The starting design was an antibody Fv directed at a cytochrome c from Bacteroidota, and it sat against a largely helical face of the target.

Target sequence: MISACQKNESTTKTPFTNAAVKSIFDSKCASCHAASGSSSGEWFYDPTDYNTSIKNSIHDIYETVYVKKSMPQGTSLSASDLQAFKSWYDAGYPSN

Starting design: VH: EVKLEESGGGLVQPGGSMKLSCAASGFTSPDAIYNWVRQSPEKGLEWVAEIIFGPKRQAIYYAESVKERFTILRDDSKSSVYLQMNSLRAEDTGIYYCSRVDIDDDPTYQYRFKVWGAGTTVTVSS VL: DIQMTQSPTSLSASVGETVTITCRTSENVNNPFTWYQQKQGKSPQVLVYNVNNLKDGVPSRFSGSGSGTQYSLKINSLQPEDFGTYYCQHTDKKTTTFGGGTKLEIK

The two are predicted to dock like this:
């Protein structure tokens, strides 16, 4: 046994696949918040790791997208996209 | 129709304290953004503080000029928001407005200060 | 923090003239961006929201425009009820900023 003193990290990630909202994140958030985006340092969008990316930041995401409507910059969500986002958030923001 | 009434203003010495109240009525949803905005001849309108009543969390923000001296508070039983002001300075003198918008308001409206009260005057003078 | 410079600080104009009020920002802000009108002794009221959308009941002689770091409010054919003070406003993630205001007075 050679790993007794090392921090054990889970390598299992929960993908973000929710049918109601995934396309909103992909089309409206990814260009600025993905790895090469200008805002990735503030919040990093990674749909392969729902817990670290989306869930850890979900209340800040909800505040800026739905409450303040200050995000996304330079564009806006339709009324139907906003309602889908709110319904998903209220339901507990499920990964799938 | 949503209505707001501010109260608690008056004359206070520098270094003193004062608590402003904003009583709200006529709203249909408790989920809202409240803001305090002050106005003086020298600076015009100046944002002071914000409290967000969200479905899963509350958020509070302050202007840098008032941070650590002012505290925004809520009282759901009285449908009221308060602004506790400590260590008051002459530059805090002005008319203090409360403003409210419902979080679920028409999604085509993208503005923060929809409903305003009439304001309450705070004078900080030595 | 984003700084906003509103100009002019004051403006005298006659009924029937066209005037333009401008706000410049230290960074791109794009949205939300709002114009307020404040009449003497009254609280501010929304005039134009999201850069160029008139609030219901606002006359069509008002128009907003702009993007990036420069935004304008235009008032065509001034009417007596248009005199007062105008403010621009934007909100970023955690702060809100107003312009310094433009007092519009009758010449």
């Amino acid at each position: 046994m050679i790993s007794a003193c090392q921090k054990n990290e889970s390598t299992t990630k929960t993908p973000f696949t929710n049918a109601a909202v995934k396309s909103i994140f992909d089309s409206k958030c990814a260009s600025c918040h993905a790895a090469s985006g200008s805002s990735s340092g503030e919040w990093f969008y990674d749909p392969t790791d729902y817990n670290t990316s989306i869930k850890n930041s979900i209340h800040d995401i909800y505040e800026t997208v739905y409450v303040k409507k200050s995000m996304p910059q330079g564009t806006s969500l339709s009324a139907s996209d906003l309602q889908a986002f709110k319904s998903w958030y209220d339901a507990g923001y499920p990964s799938n | 129709e949503v209505k707001l009434e501010e109260s608690g203003g008056g004359l206070v010495q520098p270094g003193g304290s004062m608590k402003l109240s904003c009583a709200a009525s006529g709203f249909t949803s408790p989920d809202a953004i409240y803001n305090w905005v002050r106005q003086s001849p020298e600076k015009g309108l100046e944002w002071v503080a914000e409290i967000i009543f969200g479905p899963k969390r509350q958020a509070i923000y302050y202007a840098e000029s008032v941070k650590e001296r002012f505290t925004i508070l809520r009282d759901d039983s009285k449908s009221s928001v308060y602004l506790q002001m400590n260590s008051l300075r002459a530059e805090d003198t002005g008319i203090y407005y409360c403003s409210r918008v419902d979080i679920d308001d028409d999604p085509t409206y993208q503005y923060r200060f929809k409903v305003w009260g009439a304001g309450t005057t705070v004078t900080v003078s030595s | 923090d984003i700084q906003m410079t509103q100009s002019p600080t004051s403006l005298s104009a006659s009924v029937g003239e066209t005037v333009t009020i401008t706000c410049r920002t230290s960074e791109n802000v794009n949205n939300p961006f709002t114009w307020y009108q404040q009449k003497q002794g009254k609280s501010p009221q929304v005039l134009v929201y999201n850069v160029n959308n008139l609030k219901d009941g606002v006359p069509s002689r008002f128009s907003g425009s702009g993007s990036g770091t420069q935004y304008s409010l235009k008032i065509n054919s001034l009417q007596p009820e248009d005199f007062g003070t105008y403010y621009c406003q934007h909100t970023d993630k955690k702060t809100t900023t107003f312009g310094g205001g433009t007092k519009l007075e009758i010449k």

Binder residues carry the prefix H: or L: for the heavy or light chain, target residues have no prefix, and numbering is sequential along each chain. All structures and binding effects here are model predictions, and experiments might show otherwise.

The heavy chain made most of the contacts. H:I33, H:I52 and H:I103 gathered around V67, while H:E50 formed a salt bridge with K68. In CDR-H2, H:K56 lay against H59, Y89, D90 and Y93, and H:R57 paired with D60 and E63. In CDR-H3, H:D104 engaged Y66 and K86, and H:P107 rested on A79 and L82. The light chain reached K68 and S70.

## Variant 1

H:A59G + H:I103L was predicted to be severely damaging. H:A59 had only grazed E63, whereas H:I103 had lain against Y66 and V67. The variant could not be placed reliably on the target, so its contacts were unknown.

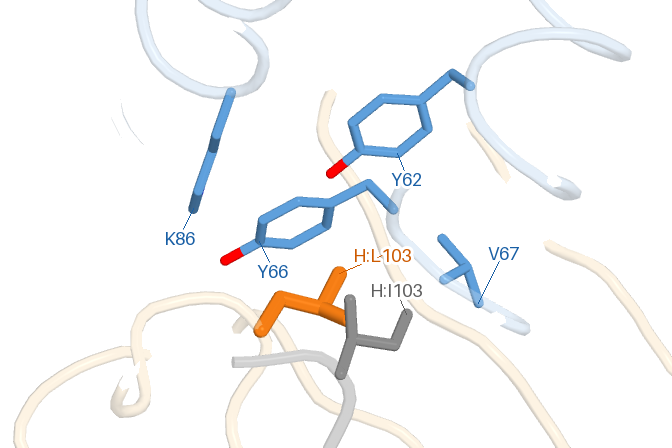
H:I103L near Y62, Y66, V67 and K86, with the old side chain gray, the new one orange and target residues blue. Only one of the repeated predictions is pictured each time, with dashes for its possible hydrogen bonds; the text follows the consensus of the predictions, so the two can differ.

## Variant 2

H:I103L alone was predicted to bind far more weakly, again without a dependable binding mode. This change was therefore enough for a large loss. Leucine is as hydrophobic as isoleucine but branches farther from the backbone, which suggested that shape mattered beside Y66 and V67.

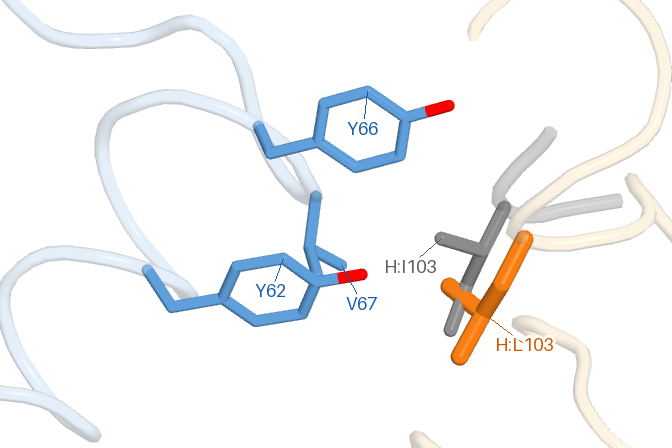
H:I103L with Y62, Y66 and V67.

## Variant 3

H:K56E + H:D104E was expected to reduce affinity, and its placement was uncertain. The first change put a negative charge where lysine had met D90, and the second lengthened the acid that had bonded to Y66 and K86. Either repulsion or altered reach could have been responsible.

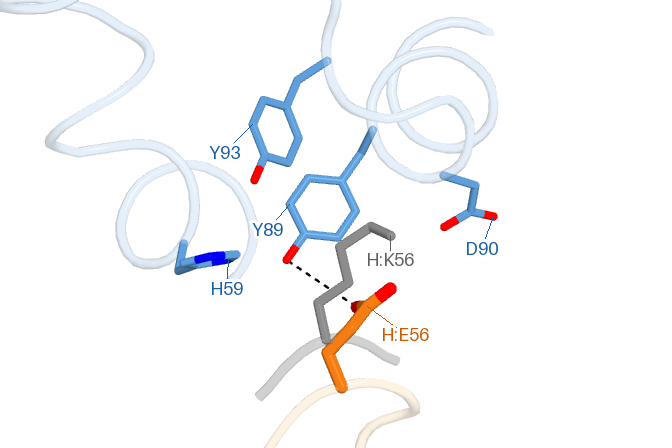
H:K56E with H59, Y89, D90 and Y93.

## Variant 4

With H:D104T + L:T91V, predicted binding was stronger, and this became the parent sequence. Position H:104 traded its Y66 hydrogen bond and K86 salt bridge for a backbone hydrogen bond with K69, while L:V91 brushed K68, which the threonine had not.

The binder shifted. H:D105 took over the bond to Y66, and H:Y111 replaced H:R112 against K68, while the H:R57 bridge to D60 and the H:Q110 contact with K69 disappeared. The gain may have come from this rearrangement, and neither change could be credited alone.

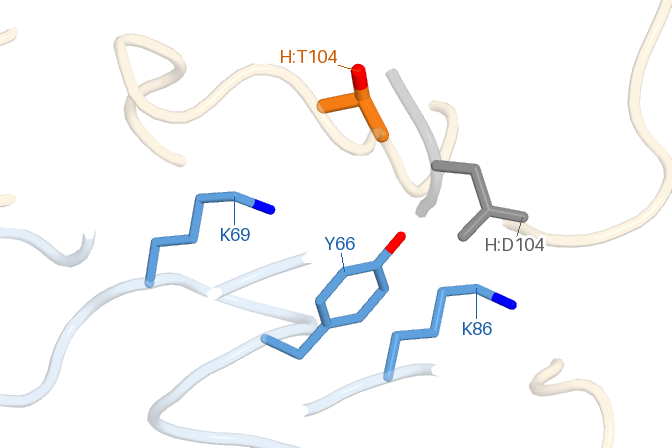
H:D104T with Y66, K69 and K86.

## Variant 5

Predicted binding was much weaker for H:D106Q + H:Y111V, which had no trustworthy position on the target. H:D106 had been at the fringe of K69, and H:Y111 had rested on K68. Losing a ring that can cover a lysine's aliphatic stem was a plausible cause, though it was not tested separately.

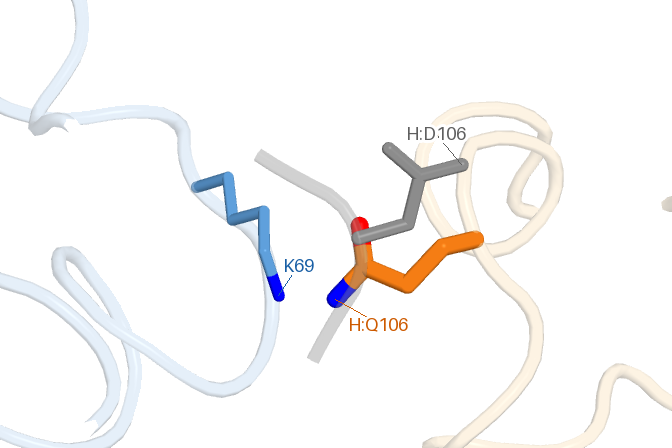
H:D106Q near K69, with the variant superimposed on the earlier design's pose.

## Variant 6

H:R57Y was expected to enhance affinity and was carried forward. Arginine had touched H59 and formed a salt bridge with E63. Tyrosine kept a hydrogen bond to E63 and spread across H59, Y62, E63 and V67, while H:K56 gained a backbone hydrogen bond with Y89. A ring with a polar tip apparently suited this mixed surface better than a flexible positive charge.

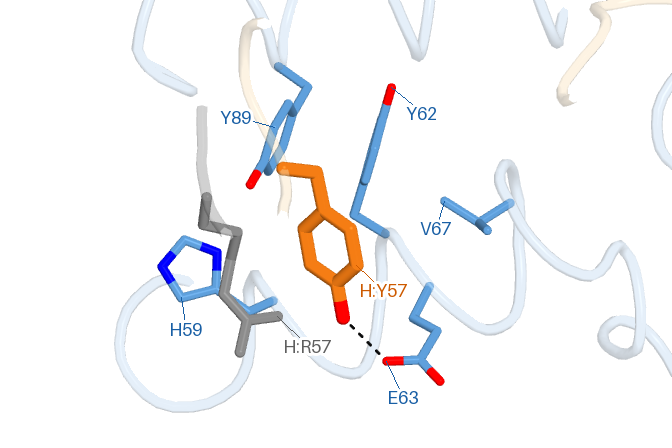
H:R57Y with H59, Y62, E63, V67 and Y89.

## Variant 7

L:N50I was predicted to be tolerated, with essentially no change, and was not kept. Asparagine had skimmed G74, and isoleucine made no lasting contact, consistent with a peripheral position. A new backbone hydrogen bond between H:D105 and Y66 brought no evident benefit.

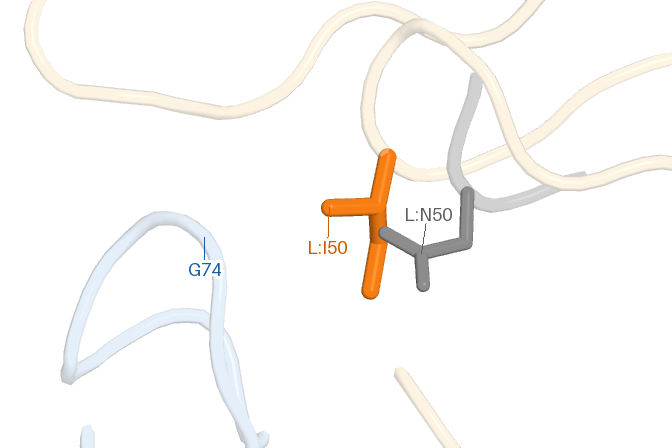
L:N50I with G74.

## Variant 8

H:Y57N was predicted to bind more weakly than the parent sequence. Asparagine reached only Y62, giving up H59, V67 and the hydrogen bond to E63, so polarity without the ring's length and area seemed insufficient. Elsewhere, H:Y111 lost a main-chain hydrogen bond with K68, and H:R112 moved near that like-charged residue.

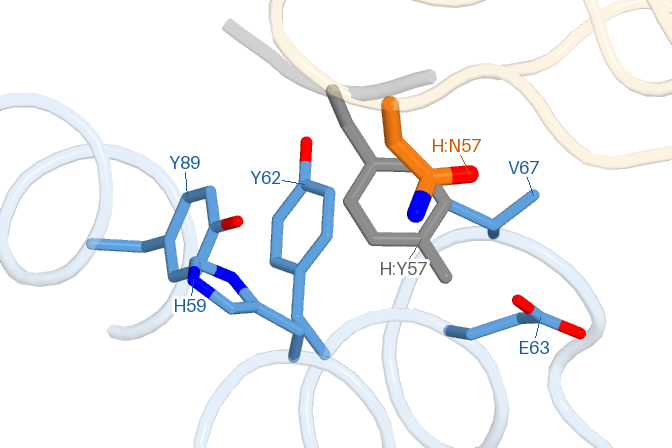
H:Y57N with H59, Y62, E63, V67 and Y89.

## Variant 9

H:P107N + H:Y109W was expected to reduce affinity sharply. Asparagine lost the proline's nonpolar contacts with A79 and L82. Tryptophan, replacing a tyrosine at the edge of K69, lay against K69 and S70 and bonded to K68 through the main chain. However, the binder shifted, detaching H:Y111 from K68 and breaking the bond between H:T104 and K69. The new contacts apparently did not make up for those displaced.

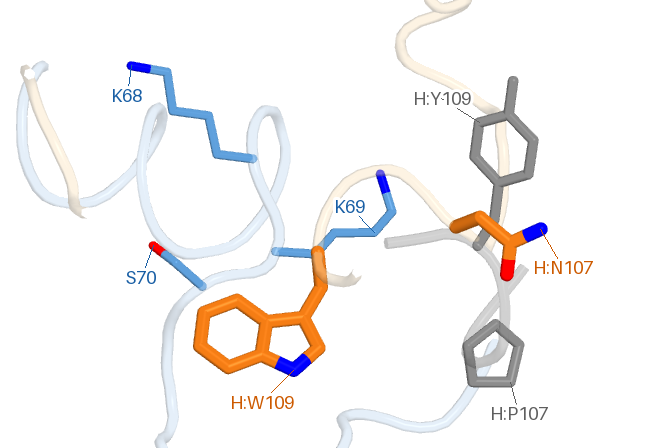
H:P107N + H:Y109W with K68, K69 and S70, the old binder superimposed on the new pose.

## Variant 10

A large drop in predicted binding followed H:I33E. Isoleucine had covered V67, but glutamate found no stable partner, and H:Y111 again lost its hold on K68. A carboxylate is costly to remove from water and probably fitted poorly beside the valine.

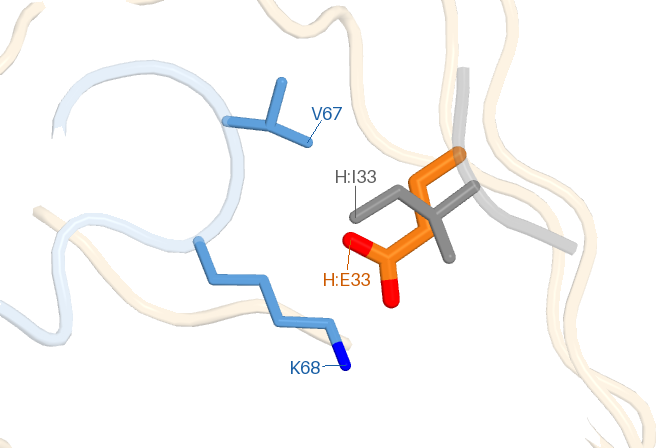
H:I33E with V67 and K68.

## Variant 11

H:G54L + H:V101N was predicted to be advantageous and became the parent sequence. Leucine lightly touched Y62, Y66 and V67, where glycine had made no contact. Position H:101 did not engage the target before or after. Leucine may have extended the hydrophobic cover, but such faint contacts did not establish which change helped.

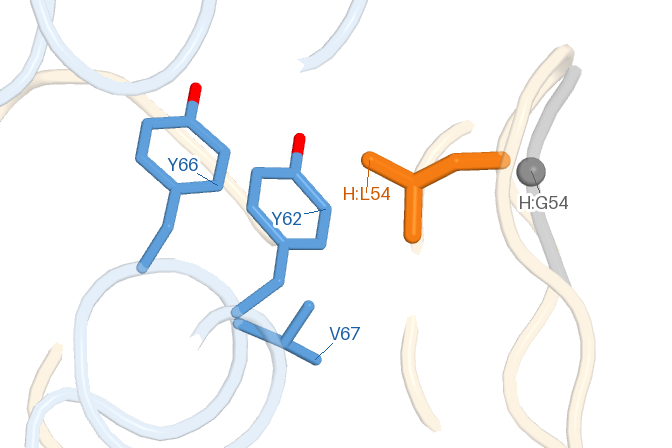
H:G54L with Y62, Y66 and V67.

## Variant 12

For H:K56Y, predicted binding was weaker. Lysine had rested against D90, whereas tyrosine only skirted H59 and Y89. H:I52 also came away from V67, and H:Y57 lost its packing with Y62 and E63. The ring seemed to unsettle CDR-H2, and new backbone hydrogen bonds from CDR-H3 did not compensate.

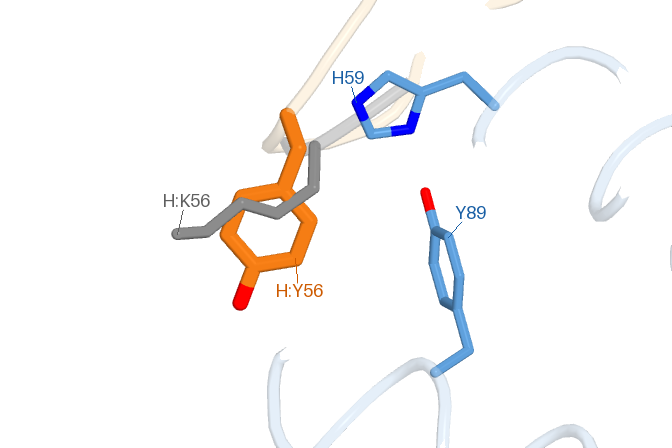
H:K56Y with H59 and Y89, the old binder superimposed on the new pose.

## Variant 13

H:I33V + H:T104D was expected to reduce affinity. The shorter valine scarcely reached V67. Aspartate, the starting residue at H:104, lost the backbone bond with K69 without recovering its K86 salt bridge. The H:P107 contact with L82 and the main-chain bond between H:Y111 and K68 also went, and either change could have contributed.

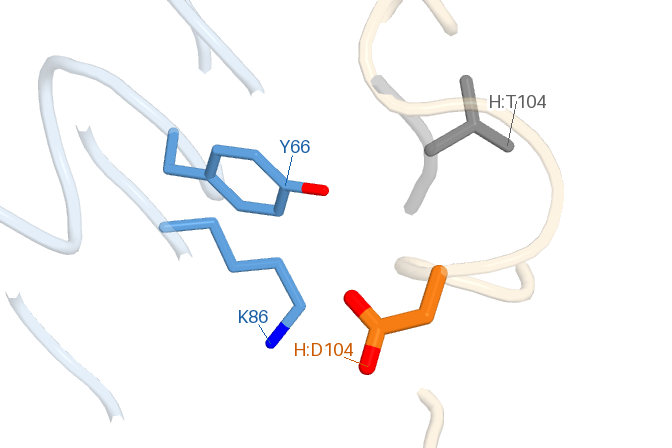
H:T104D with Y66 and K86.

## Variant 14

H:Y109A + L:N31W left predicted binding about the same, and the parent sequence stayed. Alanine retained a faint contact with K69, where tyrosine had brushed K68 and K69. Tryptophan settled against S70, which asparagine had only grazed, and H:P107 gained S78. Both positions may have been permissive, or their effects may have cancelled.

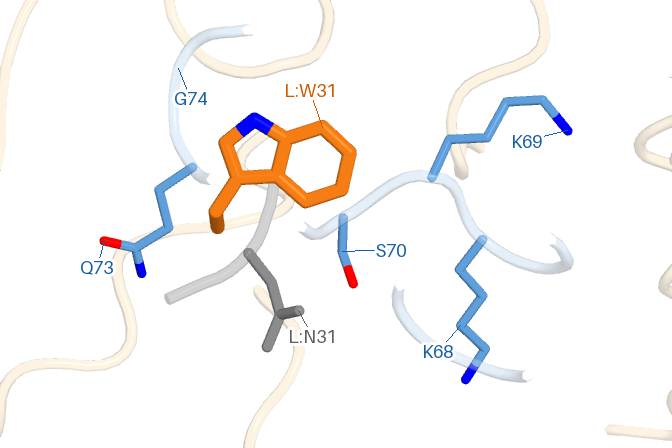
L:N31W with K68, K69, S70, Q73 and G74.

## Variant 15

H:K56R + H:Y57G was predicted to bind much more weakly. Arginine hydrogen-bonded to the backbone of D90, the residue lysine had leaned on. Glycine gave up all the tyrosine's contacts, which by then included Y89 and a hydrogen bond to the H59 backbone. Given the result for H:Y57N, the missing ring was the likelier cause.

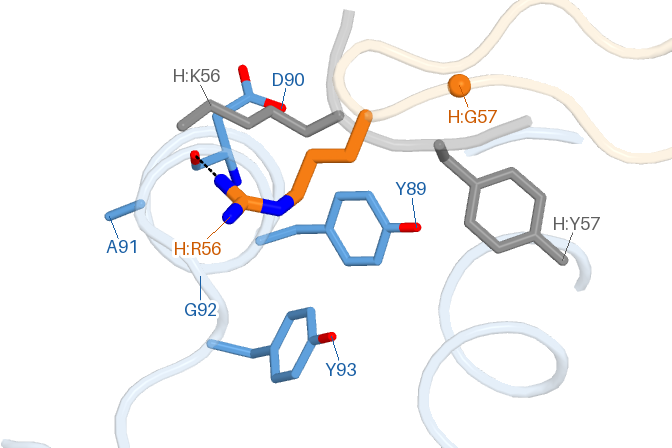
H:Y57G + H:K56R with Y89, D90, A91, G92 and Y93, the old binder superimposed on the new pose.

## Variant 16

H:Y57W + H:Y111W was predicted to be highly damaging. H:W57 still touched Y62 and E63 but lost the tyrosine's hydrogen bonds and its contacts with H59, V67 and Y89. H:W111 lost K68 altogether. Aromatic character alone appeared insufficient, although the two effects could not be separated.

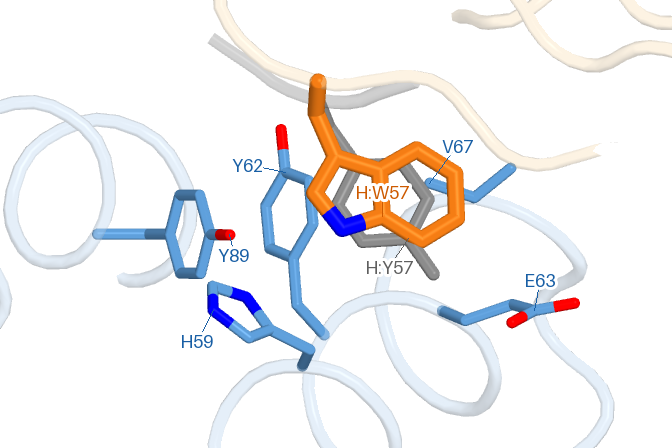
H:Y57W with H59, Y62, E63, V67 and Y89.

## Final design

The best design was variant 11, which carried H:G54L + H:R57Y + H:V101N + H:D104T + L:T91V. It was predicted to bind far more tightly than the starting design, with a confidently modelled interface.

Final sequence: VH: EVKLEESGGGLVQPGGSMKLSCAASGFTSPDAIYNWVRQSPEKGLEWVAEIIFLPKYQAIYYAESVKERFTILRDDSKSSVYLQMNSLRAEDTGIYYCSRNDITDDPTYQYRFKVWGAGTTVTVSS VL: DIQMTQSPTSLSASVGETVTITCRTSENVNNPFTWYQQKQGKSPQVLVYNVNNLKDGVPSRFSGSGSGTQYSLKINSLQPEDFGTYYCQHVDKKTTTFGGGTKLEIK

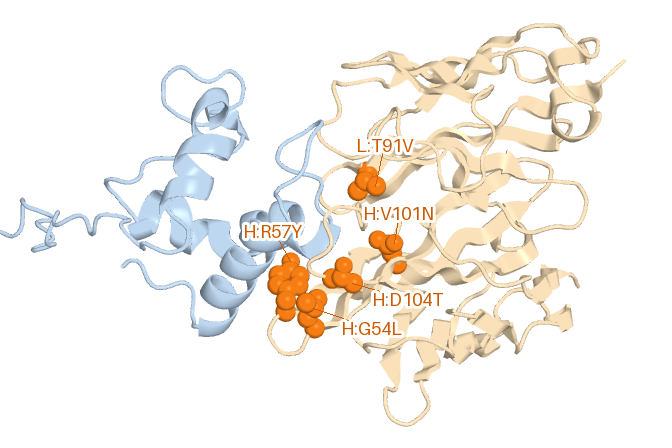
The final complex, with the target pale blue, the binder pale orange and side chains that differ from the start as orange spheres.

## What the target wants

The predictions favored close hydrophobic cover of Y66 and V67, supplied by isoleucines at H:33 and H:103, with H:I52 also on V67. Beside this patch they favored tyrosine at H:57, its ring spanning H59 to Y89 and its hydroxyl available for hydrogen bonding. E63 accepted hydrogen bonds from both H:Y57 and H:Y61, and lysine at H:56 suited the edge near D90.

At K68 and K69, the favored arrangement combined the H:E50 salt bridge, the H:Y111 ring and backbone hydrogen bonds involving H:Y111 and H:T104. H:D105 bonded to Y66, and H:P107 covered A79 and L82. Support for these residues, as for H:L54, H:N101 and L:V91, came only from modelled contacts or paired changes.

The clearest things to avoid were leucine at H:103, an acid at H:33, a short side chain at H:57 and tyrosine at H:56. Pairs that replaced H:Y111 or H:P107 were also strongly disfavored, while hydrophobic additions at the light-chain rim brought no predicted gain.